Student: What is the target, and where does the antibody meet it?

Tutor: It is a bacterial histidine triad nucleotide-binding protein. The modelled site spans an early helix, the following loop and strand, and neighbouring loops. Structures and binding effects here are all computed predictions, not experimental measurements.

Student: The target sequence is MCDCIFCKIVKGDIPSPRLYEDENFIVIRDINPLCKVHDLIITKKHIKSVNEIEKEDEKVFASLFTVAKKIAALENMSESGYRVVVNSGKDSGQAVPHFHAHVLGGEDLKGKLQGM

The starting antibody Fv is VH: QVQLVQSGGEVKKPGASVKVSCKASGYTFTKYYDSWVRQAPGQGLEWMGWIDPELGNTNYEQKFQGRVTMTTDTSTGTAYMELRSLTSDDTAVYYCARAEFPSGSSSSGYGMGVWGQGTTVTVSS VL: DIQLTQSPDSLAVSLGERATINCKSSQSLYFSYYNKNFLAWYQQKPGQPPKLLIYWASTRASGVPDRFSGSGSGTDFTLTISSLQAEDVAVYYCQQFASSPLTFGGGTKVDIK

Backbone model:
Amino acid sequence: MCDCIFCKIVKGDIPSPRLYEDENFIVIRDINPLCKVHDLIITKKHIKSVNEIEKEDEKVFASLFTVAKKIAALENMSESGYRVVVNSGKDSGQAVPHFHAHVLGGEDLKGKLQGM
Amino acid sequence: QVQLVQSGGEVKKPGASVKVSCKASGYTFTKYYDSWVRQAPGQGLEWMGWIDPELGNTNYEQKFQGRVTMTTDTSTGTAYMELRSLTSDDTAVYYCARAEFPSGSSSSGYGMGVWGQGTTVTVSS
Amino acid sequence: DIQLTQSPDSLAVSLGERATINCKSSQSLYFSYYNKNFLAWYQQKPGQPPKLLIYWASTRASGVPDRFSGSGSGTDFTLTISSLQAEDVAVYYCQQFASSPLTFGGGTKVDIK
Repeated sequence: MCDCIFCKIVKGDIPSPRLYEDENFIVIRDINPLCKVHDLIITKKHIKSVNEIEKEDEKVFASLFTVAKKIAALENMSESGYRVVVNSGKDSGQAVPHFHAHVLGGEDLKGKLQGM
Repeated sequence: QVQLVQSGGEVKKPGASVKVSCKASGYTFTKYYDSWVRQAPGQGLEWMGWIDPELGNTNYEQKFQGRVTMTTDTSTGTAYMELRSLTSDDTAVYYCARAEFPSGSSSSGYGMGVWGQGTTVTVSS
Repeated sequence: DIQLTQSPDSLAVSLGERATINCKSSQSLYFSYYNKNFLAWYQQKPGQPPKLLIYWASTRASGVPDRFSGSGSGTDFTLTISSLQAEDVAVYYCQQFASSPLTFGGGTKVDIK
């Protein structure tokens, strides 16, 4: 079946504390953070990238930014601000072929996060 | 100071249940899994399962599925492990441990960096 | 399930000499996304809980003396005690955290010769 690391994390095969979970997403912290707060919103369904989103998948993504908002609140970044980044494909730096969005903040990000 | 303090040892008869408590202090309880590991006399370490105290998700080793229940009380920072239908094969020292895994913060290391003192459970007829 | 096989089962080493413990995994413990091997080493003295020594195969936990080192990648791993001290008499366990269920090696008892 799917053997990518995010599928293993979603299934619970690799233990990873979840900041949030619903029917469509889990949220975990990145072990190699690029800034003070670096969280990953990961689809439970194995959707390889933005380019692999199909019509029937649209309901999965309907709440993506609502989840990001909840995560920003949990991380105390609602007032200070944060970035939500989705990389698609090799040239963007997408390292795992399983949809994930980065939530970044907790410090001033202007002029930072090169090569994200 | 980060520590885990477990409930005292217990003697049980076959068929009974035991519930071991694990009181956490010195850290944010909900940021780490609580893992349970047991060790029979003279034997190695055996992982039983873990619980995510934030969301309540559990993962049990297959041999304990159906007999074990792991819970937490986040208001007191306490984890619990209940093992039912005890047999003499369940005689062991039971440990709770704070699990730091790849996506969590690491202040003491990754893996099981903080352990309780152990709770001896003896099952005898 | 990932099985961990430790060797030897027991080891007697003269004070100040090198002790070497091996751990072999039935599956690779390496994940390229993290660039880490998901293996830990624990020390357990009689009557005490295990103590984390090494994580990510080669990183010493805080407060662990530098005579303890871990090496290896993928499926083959080694714990080395470069100069055995009296307080190092214990049972040593490897443990994988790459996949549920978490599993331990069978342990290696280290004694002074």

How are residues labelled?

Tutor: Numbering is sequential along each chain. H: and L: mark the heavy and light chains; unprefixed residues are the target's.

Student: What does K to R at position L:36 do?

Tutor: The variant ranks about the same, so the starting design remains the current lead. In CDR-L1, lysine has no steady contact, while arginine hydrogen-bonds to N32, without evident benefit.

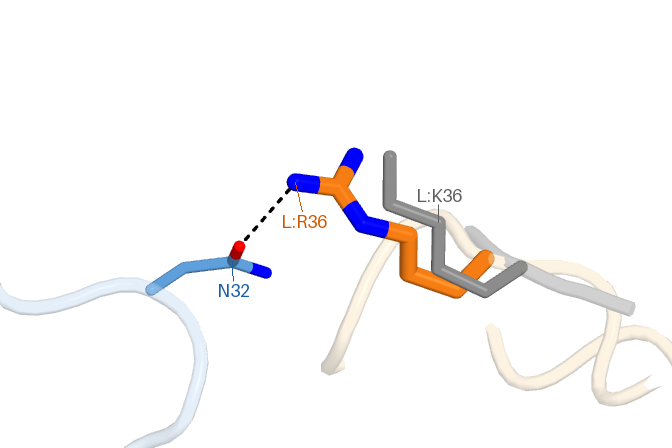
K to R at position L:36 beside N32, with the old side chain gray, the new orange and target residues blue. Here and below, any dashes link polar atoms that lie close in one sampled model; only those that persist from model to model count as bonds in the text.

Student: What about P to I at H:102, F to Y at L:97 and S to G at L:100?

Tutor: That ranks worse and is dropped. In the current lead, these CDR3 residues respectively rest against I31, graze I14 and P15, and make a backbone hydrogen bond with D13. The variant cannot be placed reliably, so its contacts are unknown.

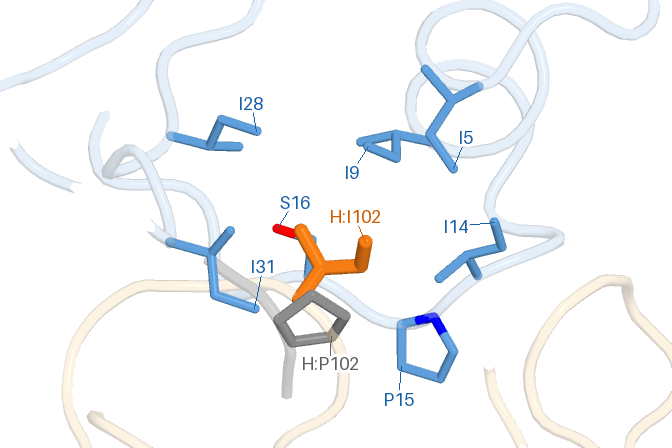
P to I at position H:102, with I14, P15 and I31.

Student: And L to F at H:55, P to T at H:102 and S to D at L:99?

Tutor: This variant is predicted to bind better and becomes the current lead. In CDR-H2, the larger ring extends leucine's R18 contact to Y20 and E21. In CDR-L3, where serine only grazed D13, aspartate forms a salt bridge with K8, though near D13's like charge. Threonine loosens the I31 contact. Either gain could help, but neither is isolated.

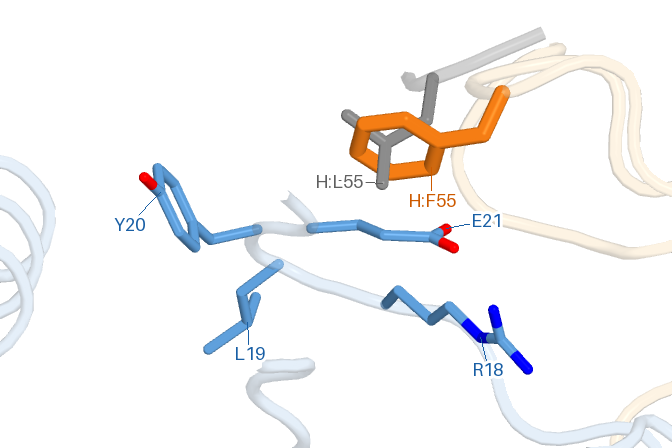
L to F at position H:55, with R18, Y20 and E21.

Student: How about E to A at H:100, Y to V at H:110 and Y to S at L:33?

Tutor: Predicted binding weakens sharply, with no dependable placement. H:E100 and H:Y110 touch little, but L:Y33 lies against F6, L40, A95 and V96 and hydrogen-bonds to D30. Serine is probably too short to fill that hollow.

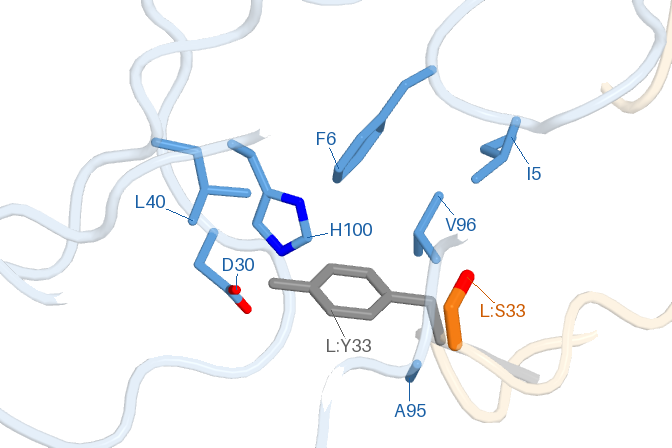
Y to S at position L:33, with F6, D30, A95 and V96.

Student: Suppose we take F to Y at H:101, Y to W at H:110 and S to D at L:100?

Tutor: It ranks far worse, and its position is uncertain. The original residues contact P15, I31 (faintly) and D13, respectively. Larger rings might crowd CDR-H3, and aspartate might repel D13.

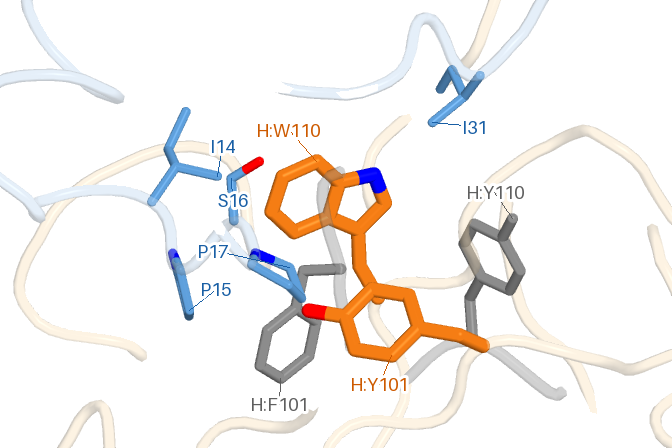
F to Y at H:101 and Y to W at H:110, laid onto the earlier pose near P15 and I31.

Student: What of G to Y at H:104, F to K at L:97 and A to H at L:98?

Tutor: These are predicted to diminish binding greatly, leaving no trustworthy arrangement. The originals only brush R29, I14 and K8, so lost contacts explain little. Added bulk may disturb both CDR3 loops.

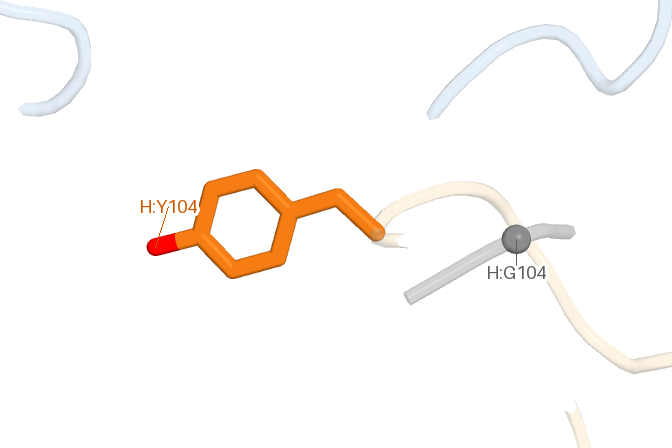
G to Y at position H:104, laid onto the earlier pose, with no target residue close enough to draw.

Student: And D to S at H:52, F to V at H:101 and D to K at L:99?

Tutor: The variant ranks much worse and has no reliable placement. H:D52 skims R18 and H:F101 rests on P15. Lysine at L:99 would turn attraction to K8 into repulsion, a plausible cause.

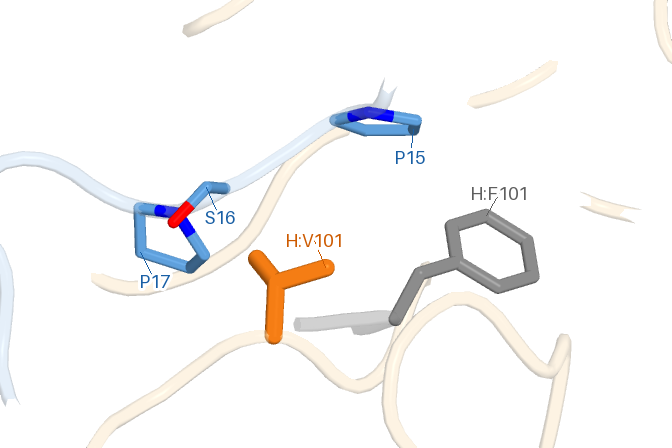
F to V at position H:101, laid onto the earlier pose near P15 and P17.

Student: What happens with S to P at H:103, G to A at H:111 and D to S at L:99?

Tutor: It is predicted to bind far worse, its geometry unresolved. H:S103 brushes R29 and I31, and H:G111 has no steady partner, but both replacements could stiffen CDR-H3. Serine also gives up the charge that pairs with K8.

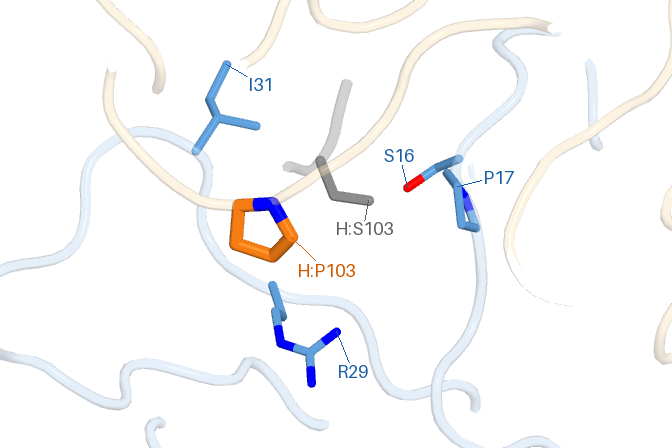
S to P at position H:103, laid onto the earlier pose near R29 and I31.

Student: How about F to M at H:55, F to S at H:101 and S to V at H:103?

Tutor: The ranking is far worse, with no convincing fit. The set removes the rings against R18, Y20 and E21 and against P15, and alters a light contact with R29 and I31. Blame cannot be assigned to one replacement.

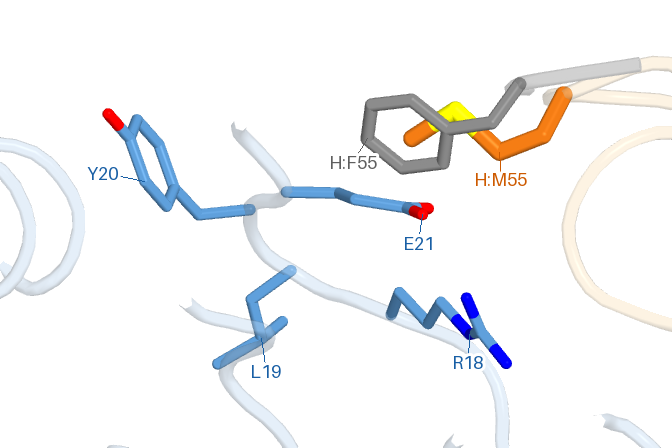
F to M at position H:55, with R18, Y20 and E21.

Student: What does F to S at position H:29 do?

Tutor: It is predicted to strengthen binding and gives the new current lead. Neither residue steadily touches the target, so CDR-H1 may be settling differently. H:K31 and H:F55 gain contact with L19, and L:L102 meets P15 as H:F101 leaves it.

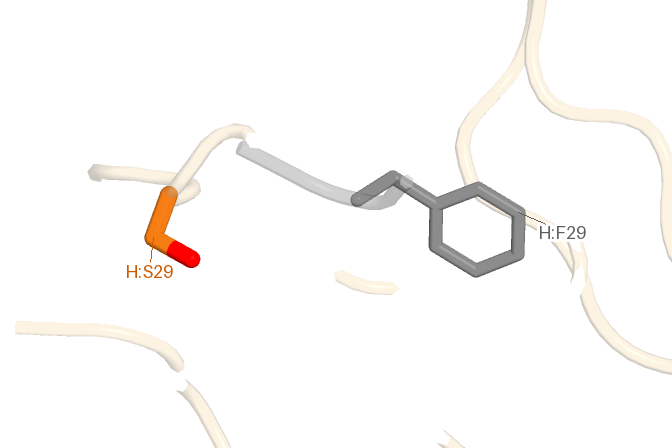
F to S at position H:29, the old binder laid onto the new pose, with no target residue close enough to draw.

Student: And F to K at L:31, Y to V at L:34 and D to T at L:99?

Tutor: They rank far worse, and the binder's position is unclear. L:F31 covers I5, K8 and I14, while L:Y34 covers I5 and I31. Losing both rings and the K8 salt bridge probably undermines the grip on the helix.

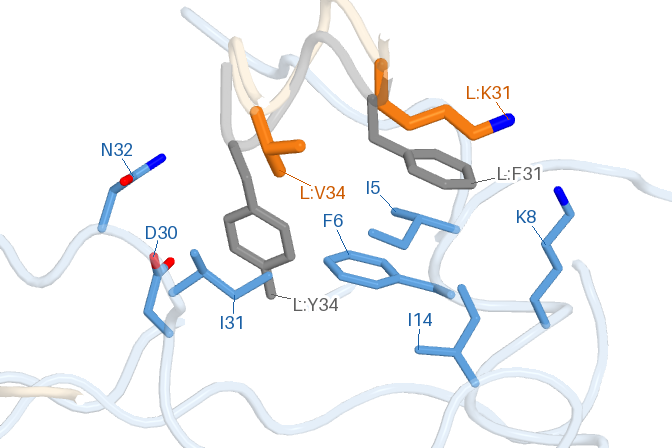
Y to V at L:34 and F to K at L:31, with I5, K8, I14 and I31.

Student: What about E to K at H:54, F to S at H:101 and K to R at L:36?

Tutor: This combination is predicted to boost binding and becomes the current lead. Where glutamate grazed R18, lysine hydrogen-bonds to the L19 backbone. Arginine turns a faint touch into a hydrogen bond with N32. Serine gives up the ring's P17 contact, and H:K31 leaves L19, lying near the like-charged R29. Arginine alone made little difference earlier, so H:K54 may matter, though it is not isolated.

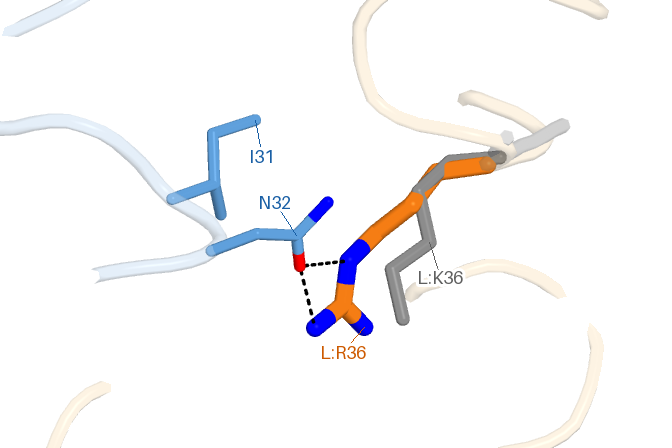
K to R at position L:36, with I31 and N32.

Student: Suppose we take K to V at H:31, S to L at H:103 and F to Y at L:31?

Tutor: The ranking is essentially unchanged, so the current lead stays. Valine swaps the like charge near R29 for contact with P17 and L19. Leucine reaches V37 where serine had no partner, and tyrosine keeps I5 and I14 while hydrogen-bonding to K8. However, H:Y33 loses its S16 backbone bond, perhaps offsetting these gains.

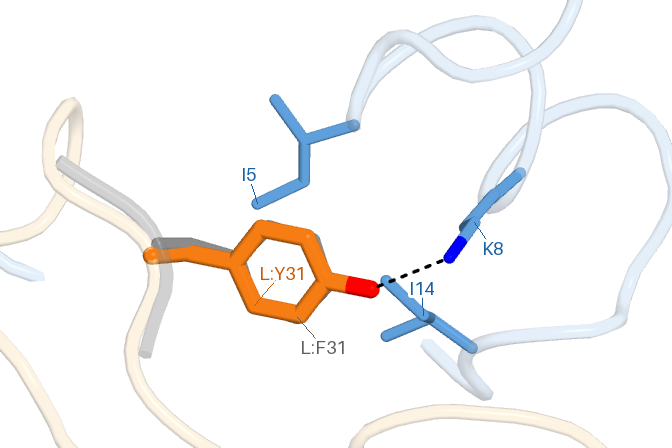
F to Y at position L:31, with I5, K8 and I14.

Student: And S to L at position H:103 alone?

Tutor: It ranks worse. Like serine, leucine here finds no steady partner. H:D52 gains a hydrogen bond to the R18 backbone, but H:Y33 loses S16 and H:N57 loses E21. The previous variant's other replacements may have compensated for it.

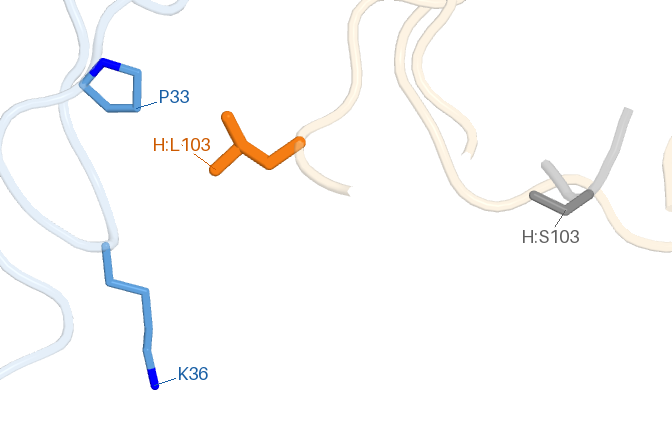
S to L at position H:103, the old binder laid onto the new pose, with P33 and K36.

Student: What of N to K at H:57, F to G at L:31 and Y to D at L:33?

Tutor: These are predicted to weaken binding greatly. Lysine trades the E21 hydrogen bond for one to the K11 backbone. Glycine abandons I5, K8 and I14. Aspartate touches I5 and V96 but loses F6, D30, L40 and A95. The new polar contacts apparently cannot replace the rings' coverage.

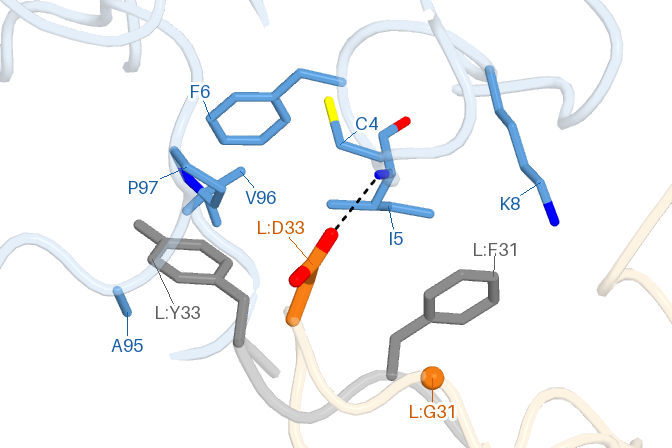
Y to D at L:33 and F to G at L:31, with I5, F6, K8 and V96.

Student: And F to K at H:55, F to Y at L:31 and D to S at L:99?

Tutor: That variant ranks far worse. Lysine only skims the R18 to E21 strand that phenylalanine covered, and serine loses the K8 salt bridge. Tyrosine keeps its contacts, hydrogen-bonds to K8 and was tolerated earlier, so suspicion falls on the other two.

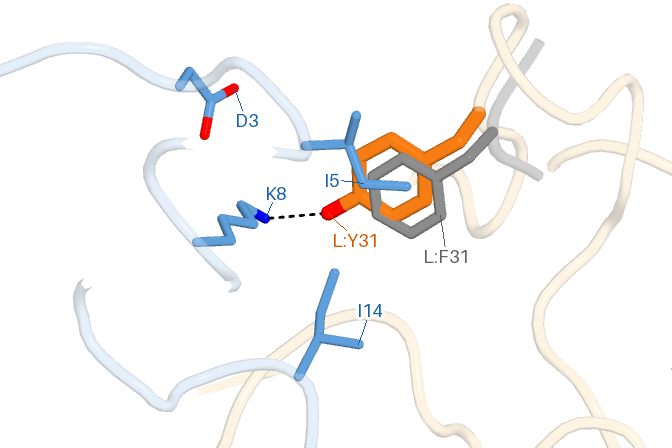
F to Y at position L:31, with I5, K8 and I14.

Student: Which design is best overall?

Tutor: The one carrying H:S29, H:K54, H:F55, H:S101, H:T102, L:R36 and L:D99. It ranks far better than the start, with moderate confidence in its predicted interface.

Its sequence is VH: QVQLVQSGGEVKKPGASVKVSCKASGYTSTKYYDSWVRQAPGQGLEWMGWIDPKFGNTNYEQKFQGRVTMTTDTSTGTAYMELRSLTSDDTAVYYCARAESTSGSSSSGYGMGVWGQGTTVTVSS VL: DIQLTQSPDSLAVSLGERATINCKSSQSLYFSYYNRNFLAWYQQKPGQPPKLLIYWASTRASGVPDRFSGSGSGTDFTLTISSLQAEDVAVYYCQQFADSPLTFGGGTKVDIK

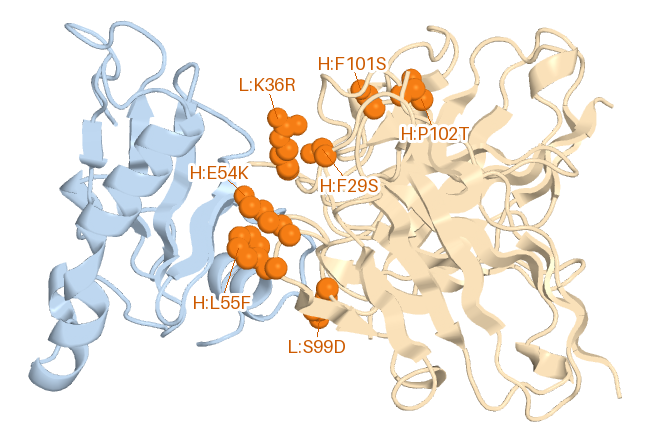
The final complex, target pale blue and binder pale orange, with side chains that differ from the start as orange spheres.

Student: What does this target want from a binder?

Tutor: The predictions favor aromatic side chains at L:31 and L:34 around I5, tyrosine at L:33 between F6, D30 and V96, and phenylalanine at H:55 along R18 to E21. They favor an acid at L:99 facing K8, and a small serine at H:29, away from the contacts. H:Y33 and H:Y110 cover P15 and S16, while H:K54, H:N57, L:R36 and L:S100 hydrogen-bond to L19, E21, N32 and D13.

They disfavor trading those rings for small or charged residues, removing the acid at L:99, or placing leucine alone at H:103. Most replacements came in groups, so the individual roles remain inferences.